# Substitutions in a minibinder against bacterioferritin

The target is bacterioferritin from Paeniclostridium, or possibly one domain of it. The binder is a helical miniprotein of 78 residues.

Target sequence: MKEYNNQVYVSSQPYPSIRVKGKNIFYAEILMDDYAGYISEFSAISQYIYHSLDLGKVDKNLANMYIQISKVEMHHLDILGQVITLLGGNPQYRGSYSTNFKPWNGSFVYYGVNICERLYKDLESEYSAIASYKRHIEIIDDEYIRKILQRIILDEKVHIKHFKSAIKKYCN

Starting binder: NIEEEISEFAKFTIDAMVENKDDPEAMKKIKEELKEFKKTHSPKDIDLLILFLLIYLVEDDDDDDDDEIIQFFVSLLN

Folding the sequences together gives this model.
């Protein structure tokens, strides 16, 4: 796998240092939902890779967009995993409060085959991720974590612009 | 039919939110109506509401206000 600079799919702002104020298992569990809950980085990675694979023989440009965005979500997963570890958690692939602490599984992914339905569903997923991060910024009293989540939101906003552009091209 | 009712509710709700964006009490009432919809409709109906909201808002220009509106609806309905 080649490491490429995917500046098109990320904000131009640097990622902040990965730090926390101290151990806090409550904050770790909040972030587990963002890590591998229903609305999570792991769900996004899995869904976008699936959409890319299914599109591969139909539209290579759209498939490439999905795979490149999924790589950004992999970076977010790594960041969240490190934060969870620093907080005293164990970043196993599970959610927390939203999933009743159950393991992540493939039923969290949308598998529809219609290109336009996929694009709208993926656009919804990006907005849902932002909404979740904003809620967690409001309740986590740790500025290092808040800056990390704010920075992740900037990437999700870039993805939204790409999904909106794709919708205009493929749903009209 | 239920699909048409949901589409009309989506449009009404967007129009109400745009008209009342600077009125906290009106926005609170819109939030309460969305929560009631969630309580009284199936997951399939909620998915359809979100789809109509996205369709109506995505065809506008890239307006940050539309993104905030979509986030508001998605956060309440999911």
């Amino acid at each position: 796998m080649k490491e490429y600079n995917n500046q098109v799919y990320v904000s131009s702002q640097p990622y902040p240092s990965i730090r926390v104020k101290g151990k806090n298992i409550f904050y770790a569990e909040i972030l587990m939902d963002d890590y591998a809950g229903y609305i999570s980085e792991f769900s996004a990675i899995s869904q976008y890779i699936y959409h890319s694979l299914d599109l591969g023989k139909v539209d290579k440009n759209l498939a490439n967009m999905y795979i490149q965005i999924s790589k950004v979500e992999m970076h977010h997963l790594d960041i969240l995993g490190q934060v969870i570890t620093l907080l005293g958690g164990n970043p196993q692939y599970r959610g927390s409060y939203s999933t009743n602490f159950k393991p992540w599984n493939g039923s969290f992914v949308y598998y529809g085959v219609n290109i336009c339905e996929r694009l709208y569903k993926d656009l919804e997923s990006e907005y849902s991720a932002i909404a979740s991060y904003k809620r967690h910024i409001e309740i986590i009293d740790d500025e290092y974590i808040r800056k990390i989540l704010q920075r992740i939101i900037l990437d999700e906003k870039v993805h939204i612009k790409h999904f909106k552009s794709a919708i205009k091209k493929y749903c009209n | 039919n239920i699909e048409e009712e949901i589409s009309e509710f989506a449009k009404f709700t967007i129009d109400a939110m745009v008209e009342n964006k600077d009125d906290p009490e009106a926005m609170k009432k819109i939030k309460e109506e969305l929560k009631e919809f969630k309580k009284t409709h199936s997951p399939k109906d909620i998915d359809l509401l979100i789809l109509f909201l996205l369709i109506y808002l995505v065809e506008d220009d890239d307006d940050d206000d539309d993104d905030e509106i979509i986030q508001f609806f998605v956060s309440l309905l999911n």

The site is a largely helical surface where the target's Tyr120 and Tyr127 lie among charged residues, including Glu124, Lys134 and Lys164. Binder helices 3 and 4 face it. All structures and binding changes here are computed predictions, not measurements.

Each round alters the parent, meaning the best design so far. Substituted residues always belong to the binder.

## Round 1: Asp47→Glu

Asp47, in helix 3, only grazes the target's Lys121. Where does the Asp47→Glu variant land relative to the parent?

Result: Below it, in predicted binding. Glu47 finds no lasting partner, and the binder's Leu54 loses the target's Tyr120 and Tyr127. Other contacts rearrange too, without making clear why so conservative a change matters.

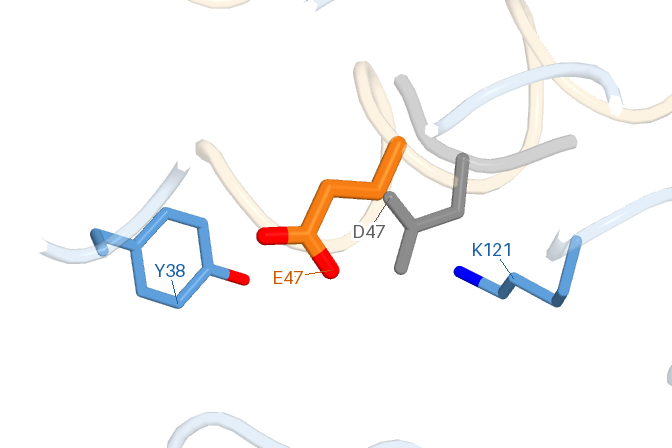
Asp47→Glu near target Tyr38 and Lys121, with the old side chain gray, the new one orange and target residues blue, as in all close-ups. In every panel, a dashed line is a polar contact in that particular model; the discussion ignores those that don't recur across predictions.

## Round 2: Val74→Trp

Val74, in helix 4, rests against the target's Tyr127 and Ser128. Could Val74→Trp cost the binder some of its grip?

Result: Yes, the predicted grip loosens greatly. The variant cannot be placed reliably on the target. An indole ring is probably too bulky for the space valine fills.

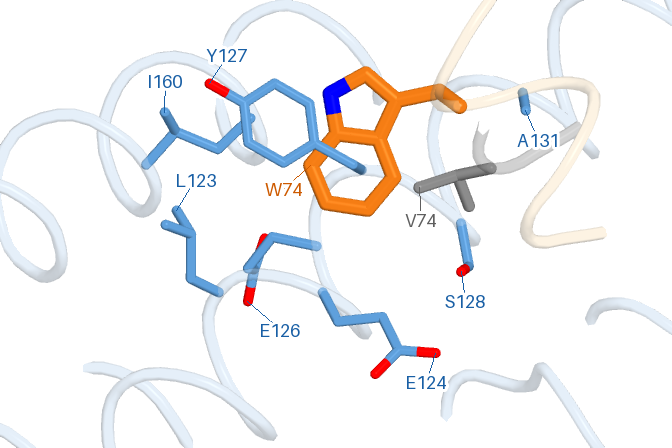
Val74→Trp laid onto the parent's pose, near target Glu124, Tyr127, Ser128 and Ala131.

## Round 3: Asp67→Glu

Asp67, in helix 4, lies against the target's Tyr127, hydrogen-bonds to it and forms a salt bridge with Lys164. Does Asp67→Glu weaken or strengthen the grip?

Result: It weakens the modelled grip. Glu67 keeps these interactions, but hydrogen bonds from binder Gln71 to target Lys134 and from binder Asn78 to target Glu124 disappear. The longer side chain may nudge helix 4 out of position.

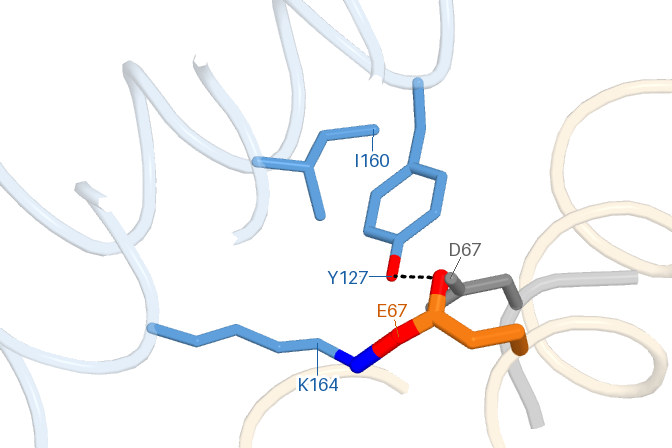
Asp67→Glu with target Tyr127, Ile160 and Lys164.

## Round 4: Leu54→Tyr + Val74→Thr

Leu54, in helix 3, contacts the target's Tyr120, Glu124 and Tyr127, while Val74 meets Tyr127 and Ser128. Could this pair weaken the interaction?

Result: Yes, it is predicted to weaken it severely. No dependable pose emerges. Tyrosine adds bulk and threonine adds polarity where aliphatic side chains sat, and either could be responsible.

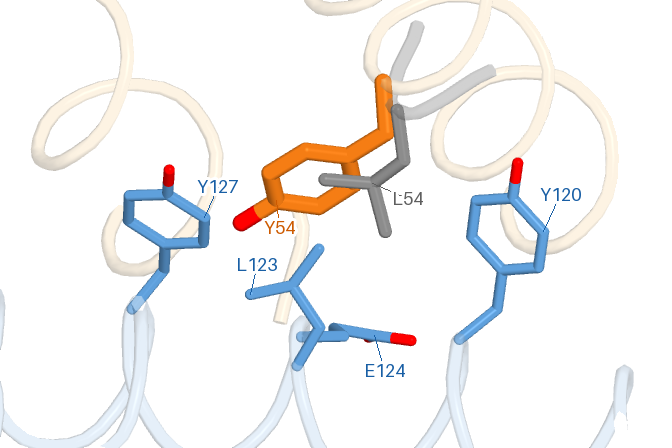
Leu54→Tyr laid onto the parent's pose, with target Tyr120, Leu123, Glu124 and Tyr127.

## Round 5: Ile70→Met + Gln71→Glu

In helix 4, Ile70 leans on the target's Tyr127, and Gln71 touches Ile130 and hydrogen-bonds to Lys134. What do Ile70→Met + Gln71→Glu do to binding?

Result: They enhance predicted binding, and the variant becomes the parent. Met70 stays on Tyr127, while Glu71 keeps Ile130 and forms a salt bridge with Lys134. The binder's Leu54 also gains target Leu123, and Val58 gains Ile167 and Lys168. The charge pairing plausibly helps, though methionine's flexibility may contribute too.

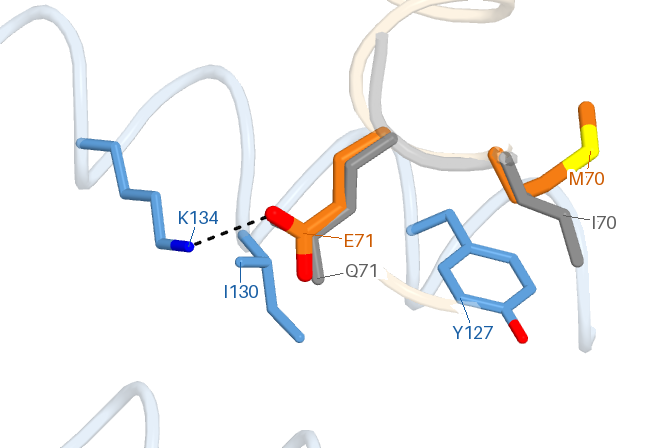
Ile70→Met + Gln71→Glu with target Tyr127, Ile130 and Lys134.

## Round 6: Val58→Asp + Asp64→Glu

Val58, in helix 3, sits against the target's Ile167 and Lys168; Asp64, in helix 4, has no regular partner on the target. Is this pair a gain-of-affinity change?

Result: No, it reduces predicted affinity. Asp58 merely brushes Tyr120 and Ile167, and Glu64 remains unengaged. The likelier cause is a carboxylate replacing valine on a partly hydrophobic patch, although neither substitution is tried alone.

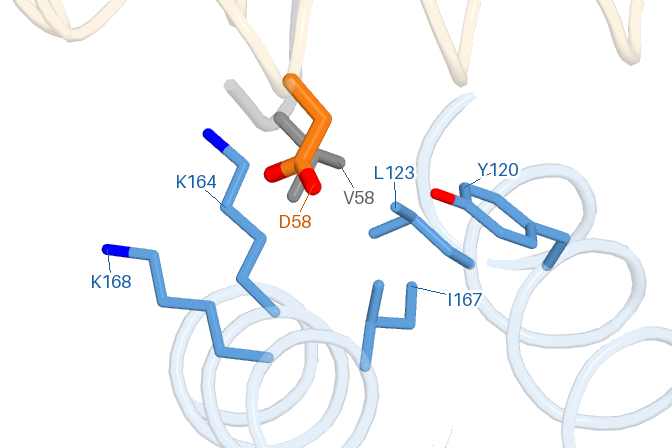
Val58→Asp with target Tyr120, Leu123, Lys164, Ile167 and Lys168.

## Round 7: Ile50→Lys

Ile50, in helix 3, lies against the target's Glu124. Where does the Ile50→Lys variant land relative to the parent?

Result: Above it in predicted binding, so it becomes the parent. Lys50 keeps the contact and adds a salt bridge to Glu124, which probably explains the gain: its chain offers packing and its tip the opposite charge. The binder's Asn78 picks up target Ile39, while Val58 loses Ile167 and Lys168.

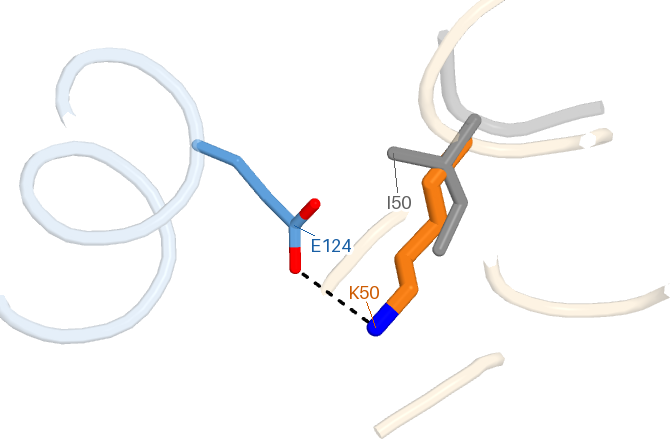
Ile50→Lys with target Glu124.

## Round 8: Leu54→Ala + Val74→Ile

Leu54 now nestles among the target's Tyr120, Leu123, Glu124 and Tyr127, and Val74 still meets Tyr127 and Ser128. Could these substitutions cost the binder some grip?

Result: Yes, the computed grip loosens sharply. Ile74 keeps valine's partners, but Ala54 only skims Tyr120. Removing most of leucine's side chain probably leaves a gap in the middle of the interface.

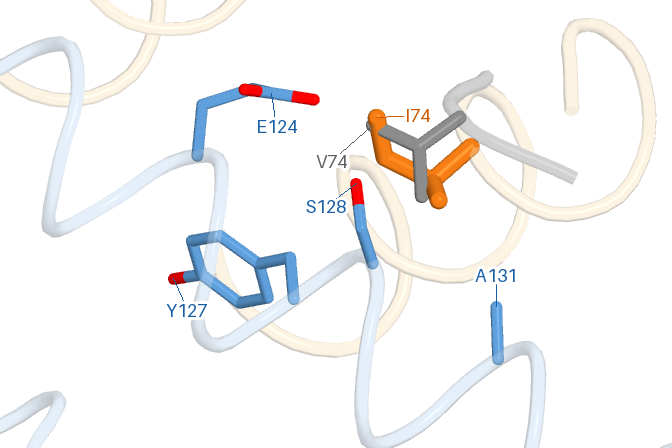
Val74→Ile with target Glu124, Tyr127, Ser128 and Ala131.

## Round 9: Leu51→Phe + Asn78→Arg

Leu51, in helix 3, touches the target's Tyr120. Asn78, at the binder's C-terminus, contacts target Ile39 and hydrogen-bonds to Ser128. Does the pair weaken or strengthen the grip?

Result: It weakens the predicted grip. Phe51 stays on Tyr120, but Arg78 gives up asparagine's contacts and comes up against the target's Arg135. Repulsion and the lost hydrogen bond are plausible causes, though phenylalanine may share the blame.

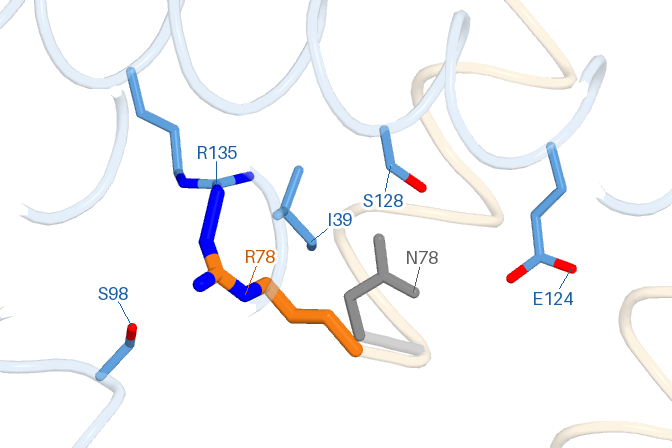
Asn78→Arg with target Ile39, Ser128 and Arg135.

## Round 10: Asp67→Thr + Val74→His

Asp67 engages the target's Tyr127 and Lys164, and Val74 sits against Tyr127 and Ser128. Could this pair weaken the interaction?

Result: Yes, it is expected to weaken it greatly. The binder adopts another pose, with Thr67 against the target's Arg135 and His74 lacking any consistent contact. Removing a salt bridge while putting a polar ring in valine's place probably unseats helix 4.

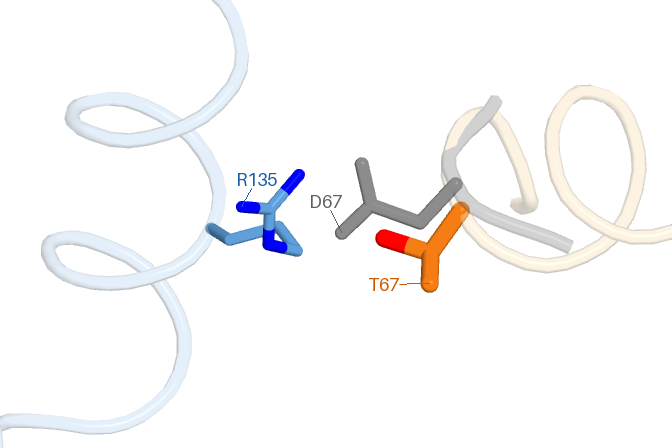
Asp67→Thr with target Arg135, the parent laid onto the variant's pose.

## Round 11: Val74→Ile + Ser75→Gly

Val74 contacts the target's Tyr127 and Ser128, and its helix 4 neighbor Ser75 lightly touches Ala131. What do Val74→Ile + Ser75→Gly do to binding?

Result: They enhance modelled binding, giving a new parent. Both positions keep their partners, while the binder's Leu57 reaches target Tyr127 and Val58 regains Ile167 and Lys168. Isoleucine may fill the space better, or glycine may allow a closer approach. Since Ile74 is tolerated here, Ala54 looks the likelier problem in round 8.

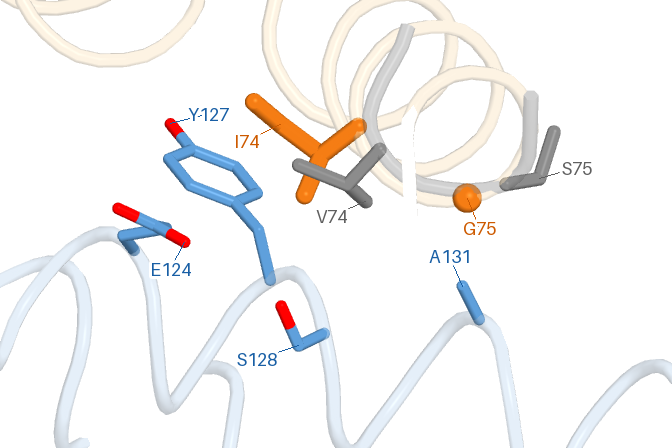
Val74→Ile + Ser75→Gly with target Glu124, Tyr127, Ser128 and Ala131.

## Round 12: Glu71→Asp

Glu71 lies along the target's Tyr127 and Ile130 and pairs with Lys134. Is Glu71→Asp a gain-of-affinity substitution?

Result: No, predicted affinity falls steeply. Asp71 keeps the salt bridge but loses Tyr127 and Ile130, and the binder's Glu68 loses its salt bridge to target Lys157. Charge alone seems insufficient, with glutamate's extra methylene supplying reach and packing.

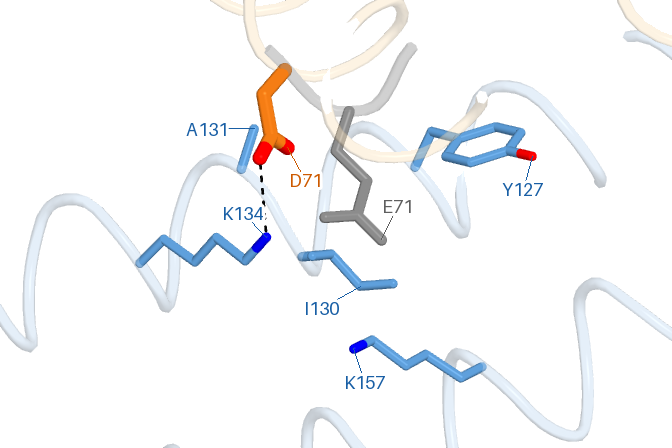
Glu71→Asp with target Tyr127, Ile130, Lys134 and Lys157.

## Round 13: Leu76→Ile

Leu76, in helix 4, makes no sustained contact with the target. Where does the Leu76→Ile variant land relative to the parent?

Result: Far below it, in predicted binding. Ile76 does not engage the target either, yet the binder's Leu57 loses target Tyr127, and Val58 trades Ile167 and Lys168 for Tyr120. The effect seems indirect, perhaps through altered packing between the binder's own helices.

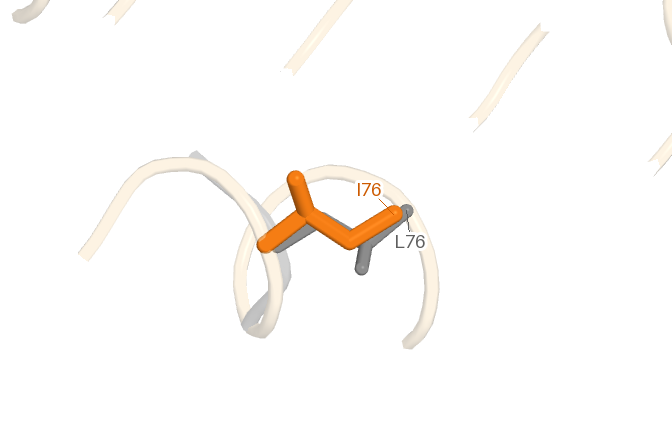
Leu76→Ile, with no target residue near enough to draw.

## Round 14: Glu71→Trp

The parent's Glu71 spans the target's Tyr127, Ile130 and Lys134. Could Glu71→Trp cost the binder some grip?

Result: Yes, the predicted grip becomes much looser. Trp71 lies against the target's Ala131, Ser132 and Arg135 instead. It cannot form the salt bridge, and its ring apparently does not fit where glutamate lay.

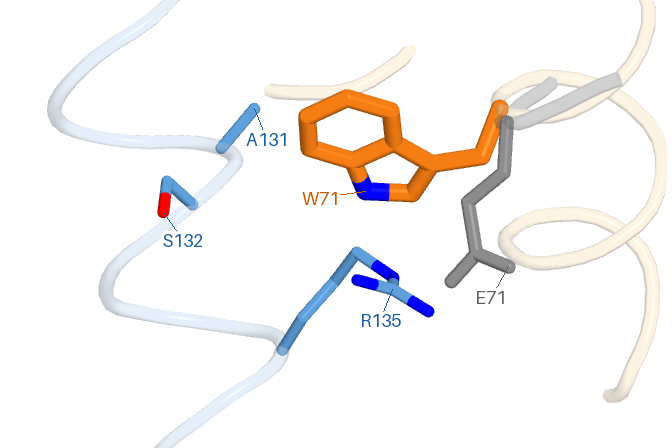
Glu71→Trp with target Ala131, Ser132 and Arg135, the parent laid onto the variant's pose.

## Round 15: Glu8→Lys + Glu59→Lys

Neither Glu8, in helix 1, nor Glu59, in helix 3, has a persistent target contact. Do these charge reversals weaken or strengthen the grip?

Result: Neither; the computed grip is essentially unchanged, and the parent stays. The lysines also remain clear of the target, which probably explains why their charge matters so little.

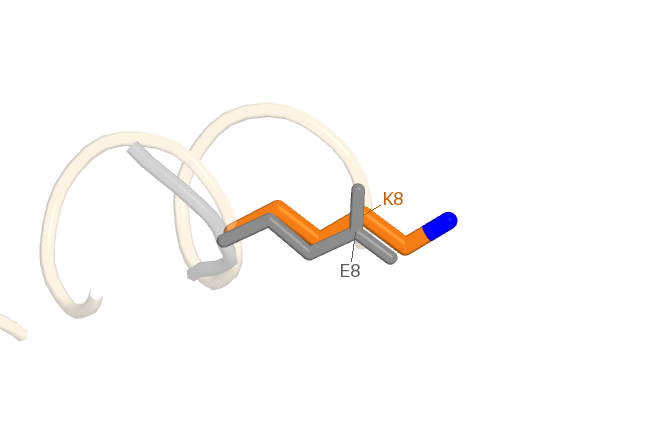
Glu8→Lys, with no target residue within drawing range.

## Round 16: Lys50→Leu + Glu68→Gln

Lys50 forms a salt bridge with the target's Glu124, and Glu68, in helix 4, forms one with Lys157. Could this pair weaken the interaction?

Result: Yes, it is predicted to weaken it considerably. Leu50 hardly reaches Glu124, Gln68 has no stable partner, and the binder's Leu57 and Glu71 slip off target Tyr127. Losing both charge pairs probably drives the decline, though their shares cannot be separated.

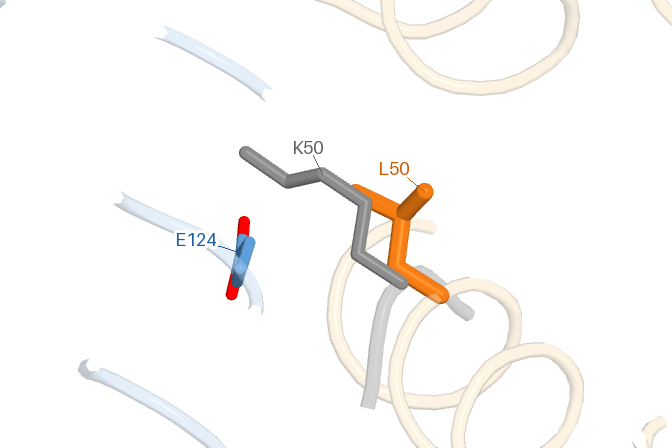
Lys50→Leu with target Glu124.

## Round 17: Leu54→Tyr + Ile55→Phe

Leu54 contacts the target's Tyr120, Leu123, Glu124 and Tyr127, and Ile55, beside it in helix 3, touches Tyr120. What do two aromatic replacements do to binding?

Result: They badly impair predicted binding. Phe55 stays on Tyr120, and Tyr54 gains a hydrogen bond to Glu124 but loses Leu123 and Tyr127. The binder's Leu57 also leaves Tyr127, and Glu68 parts from target Lys157. The rings may prop the helices away from the surface.

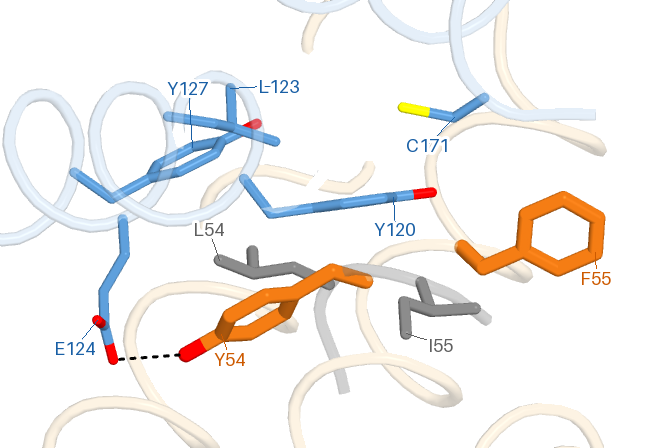
Leu54→Tyr + Ile55→Phe with target Tyr120, Leu123, Glu124 and Tyr127.

## Round 18: Ile74→Leu

Ile74 sits against the target's Tyr127 and Ser128. Is Ile74→Leu a gain-of-affinity substitution?

Result: No, predicted affinity drops greatly. The pose changes, leaving Leu74 off Tyr127 and only loosely near target residues such as Ile39, Ser128 and Arg135. The two side chains are isomers, so shape probably matters: isoleucine, like valine, branches next to the backbone.

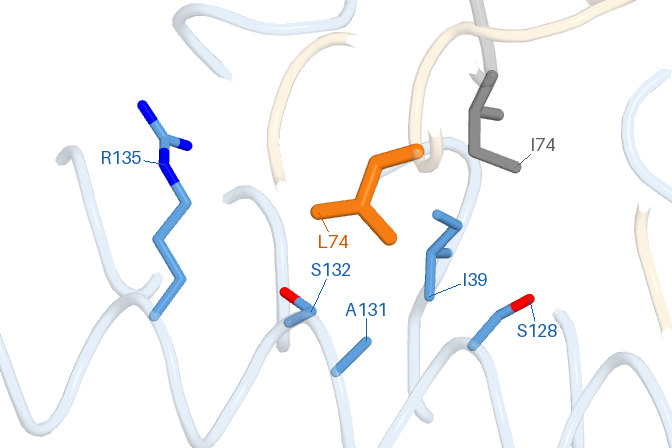
Ile74→Leu with target Ile39, Ser128, Ala131 and Arg135, the parent laid onto the variant's pose.

## The final design

The best design is the round 11 variant, carrying Ile50→Lys + Ile70→Met + Gln71→Glu + Val74→Ile + Ser75→Gly. It is predicted to bind far better than the starting binder, and its interface is modelled with confidence.

Final binder: NIEEEISEFAKFTIDAMVENKDDPEAMKKIKEELKEFKKTHSPKDIDLLKLFLLIYLVEDDDDDDDDEIMEFFIGLLN

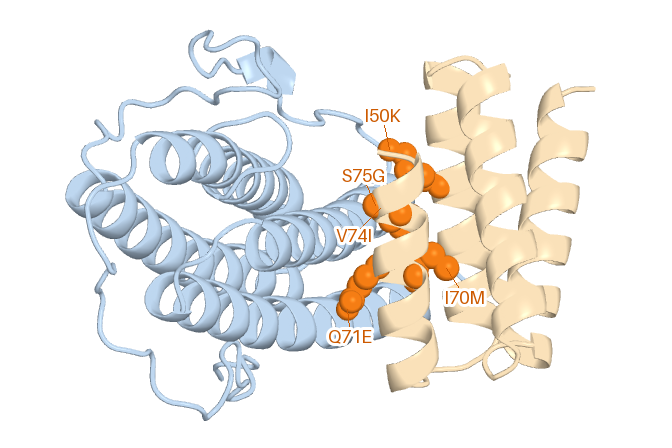
The final complex, with the target pale blue, the binder pale orange and side chains that differ from the start as orange spheres.

## What does this target want from a binder?

The predictions favor closely fitted, nonaromatic side chains around the target's two tyrosines. Binder Leu51, Leu54 and Ile55 cover Tyr120, while Leu54, Leu57, Met70 and Ile74 surround Tyr127, and Val58 extends the packing to Ile167 and Lys168. Position 54 does best with leucine, and position 74 with a β-branched hydrophobe, isoleucine or valine.

Around this core, they favor complementary charges of suitable length: binder Lys50 for target Glu124, Asp67 for Lys164 and Tyr127's hydroxyl, Glu68 for Lys157 and Glu71 for Lys134. Binder Asp62 also pairs with Lys164, and Asn78 hydrogen-bonds to Ser128.

They disfavor tryptophan at binder positions 71 and 74, leucine at 74, and exchanging aspartate and glutamate at 47, 67 or 71. Judging from paired substitutions, it also seems best to avoid alanine or tyrosine at 54, an acid at 58 and a positive charge near the target's Arg135. Even away from the interface, they favor keeping the binder's Leu76.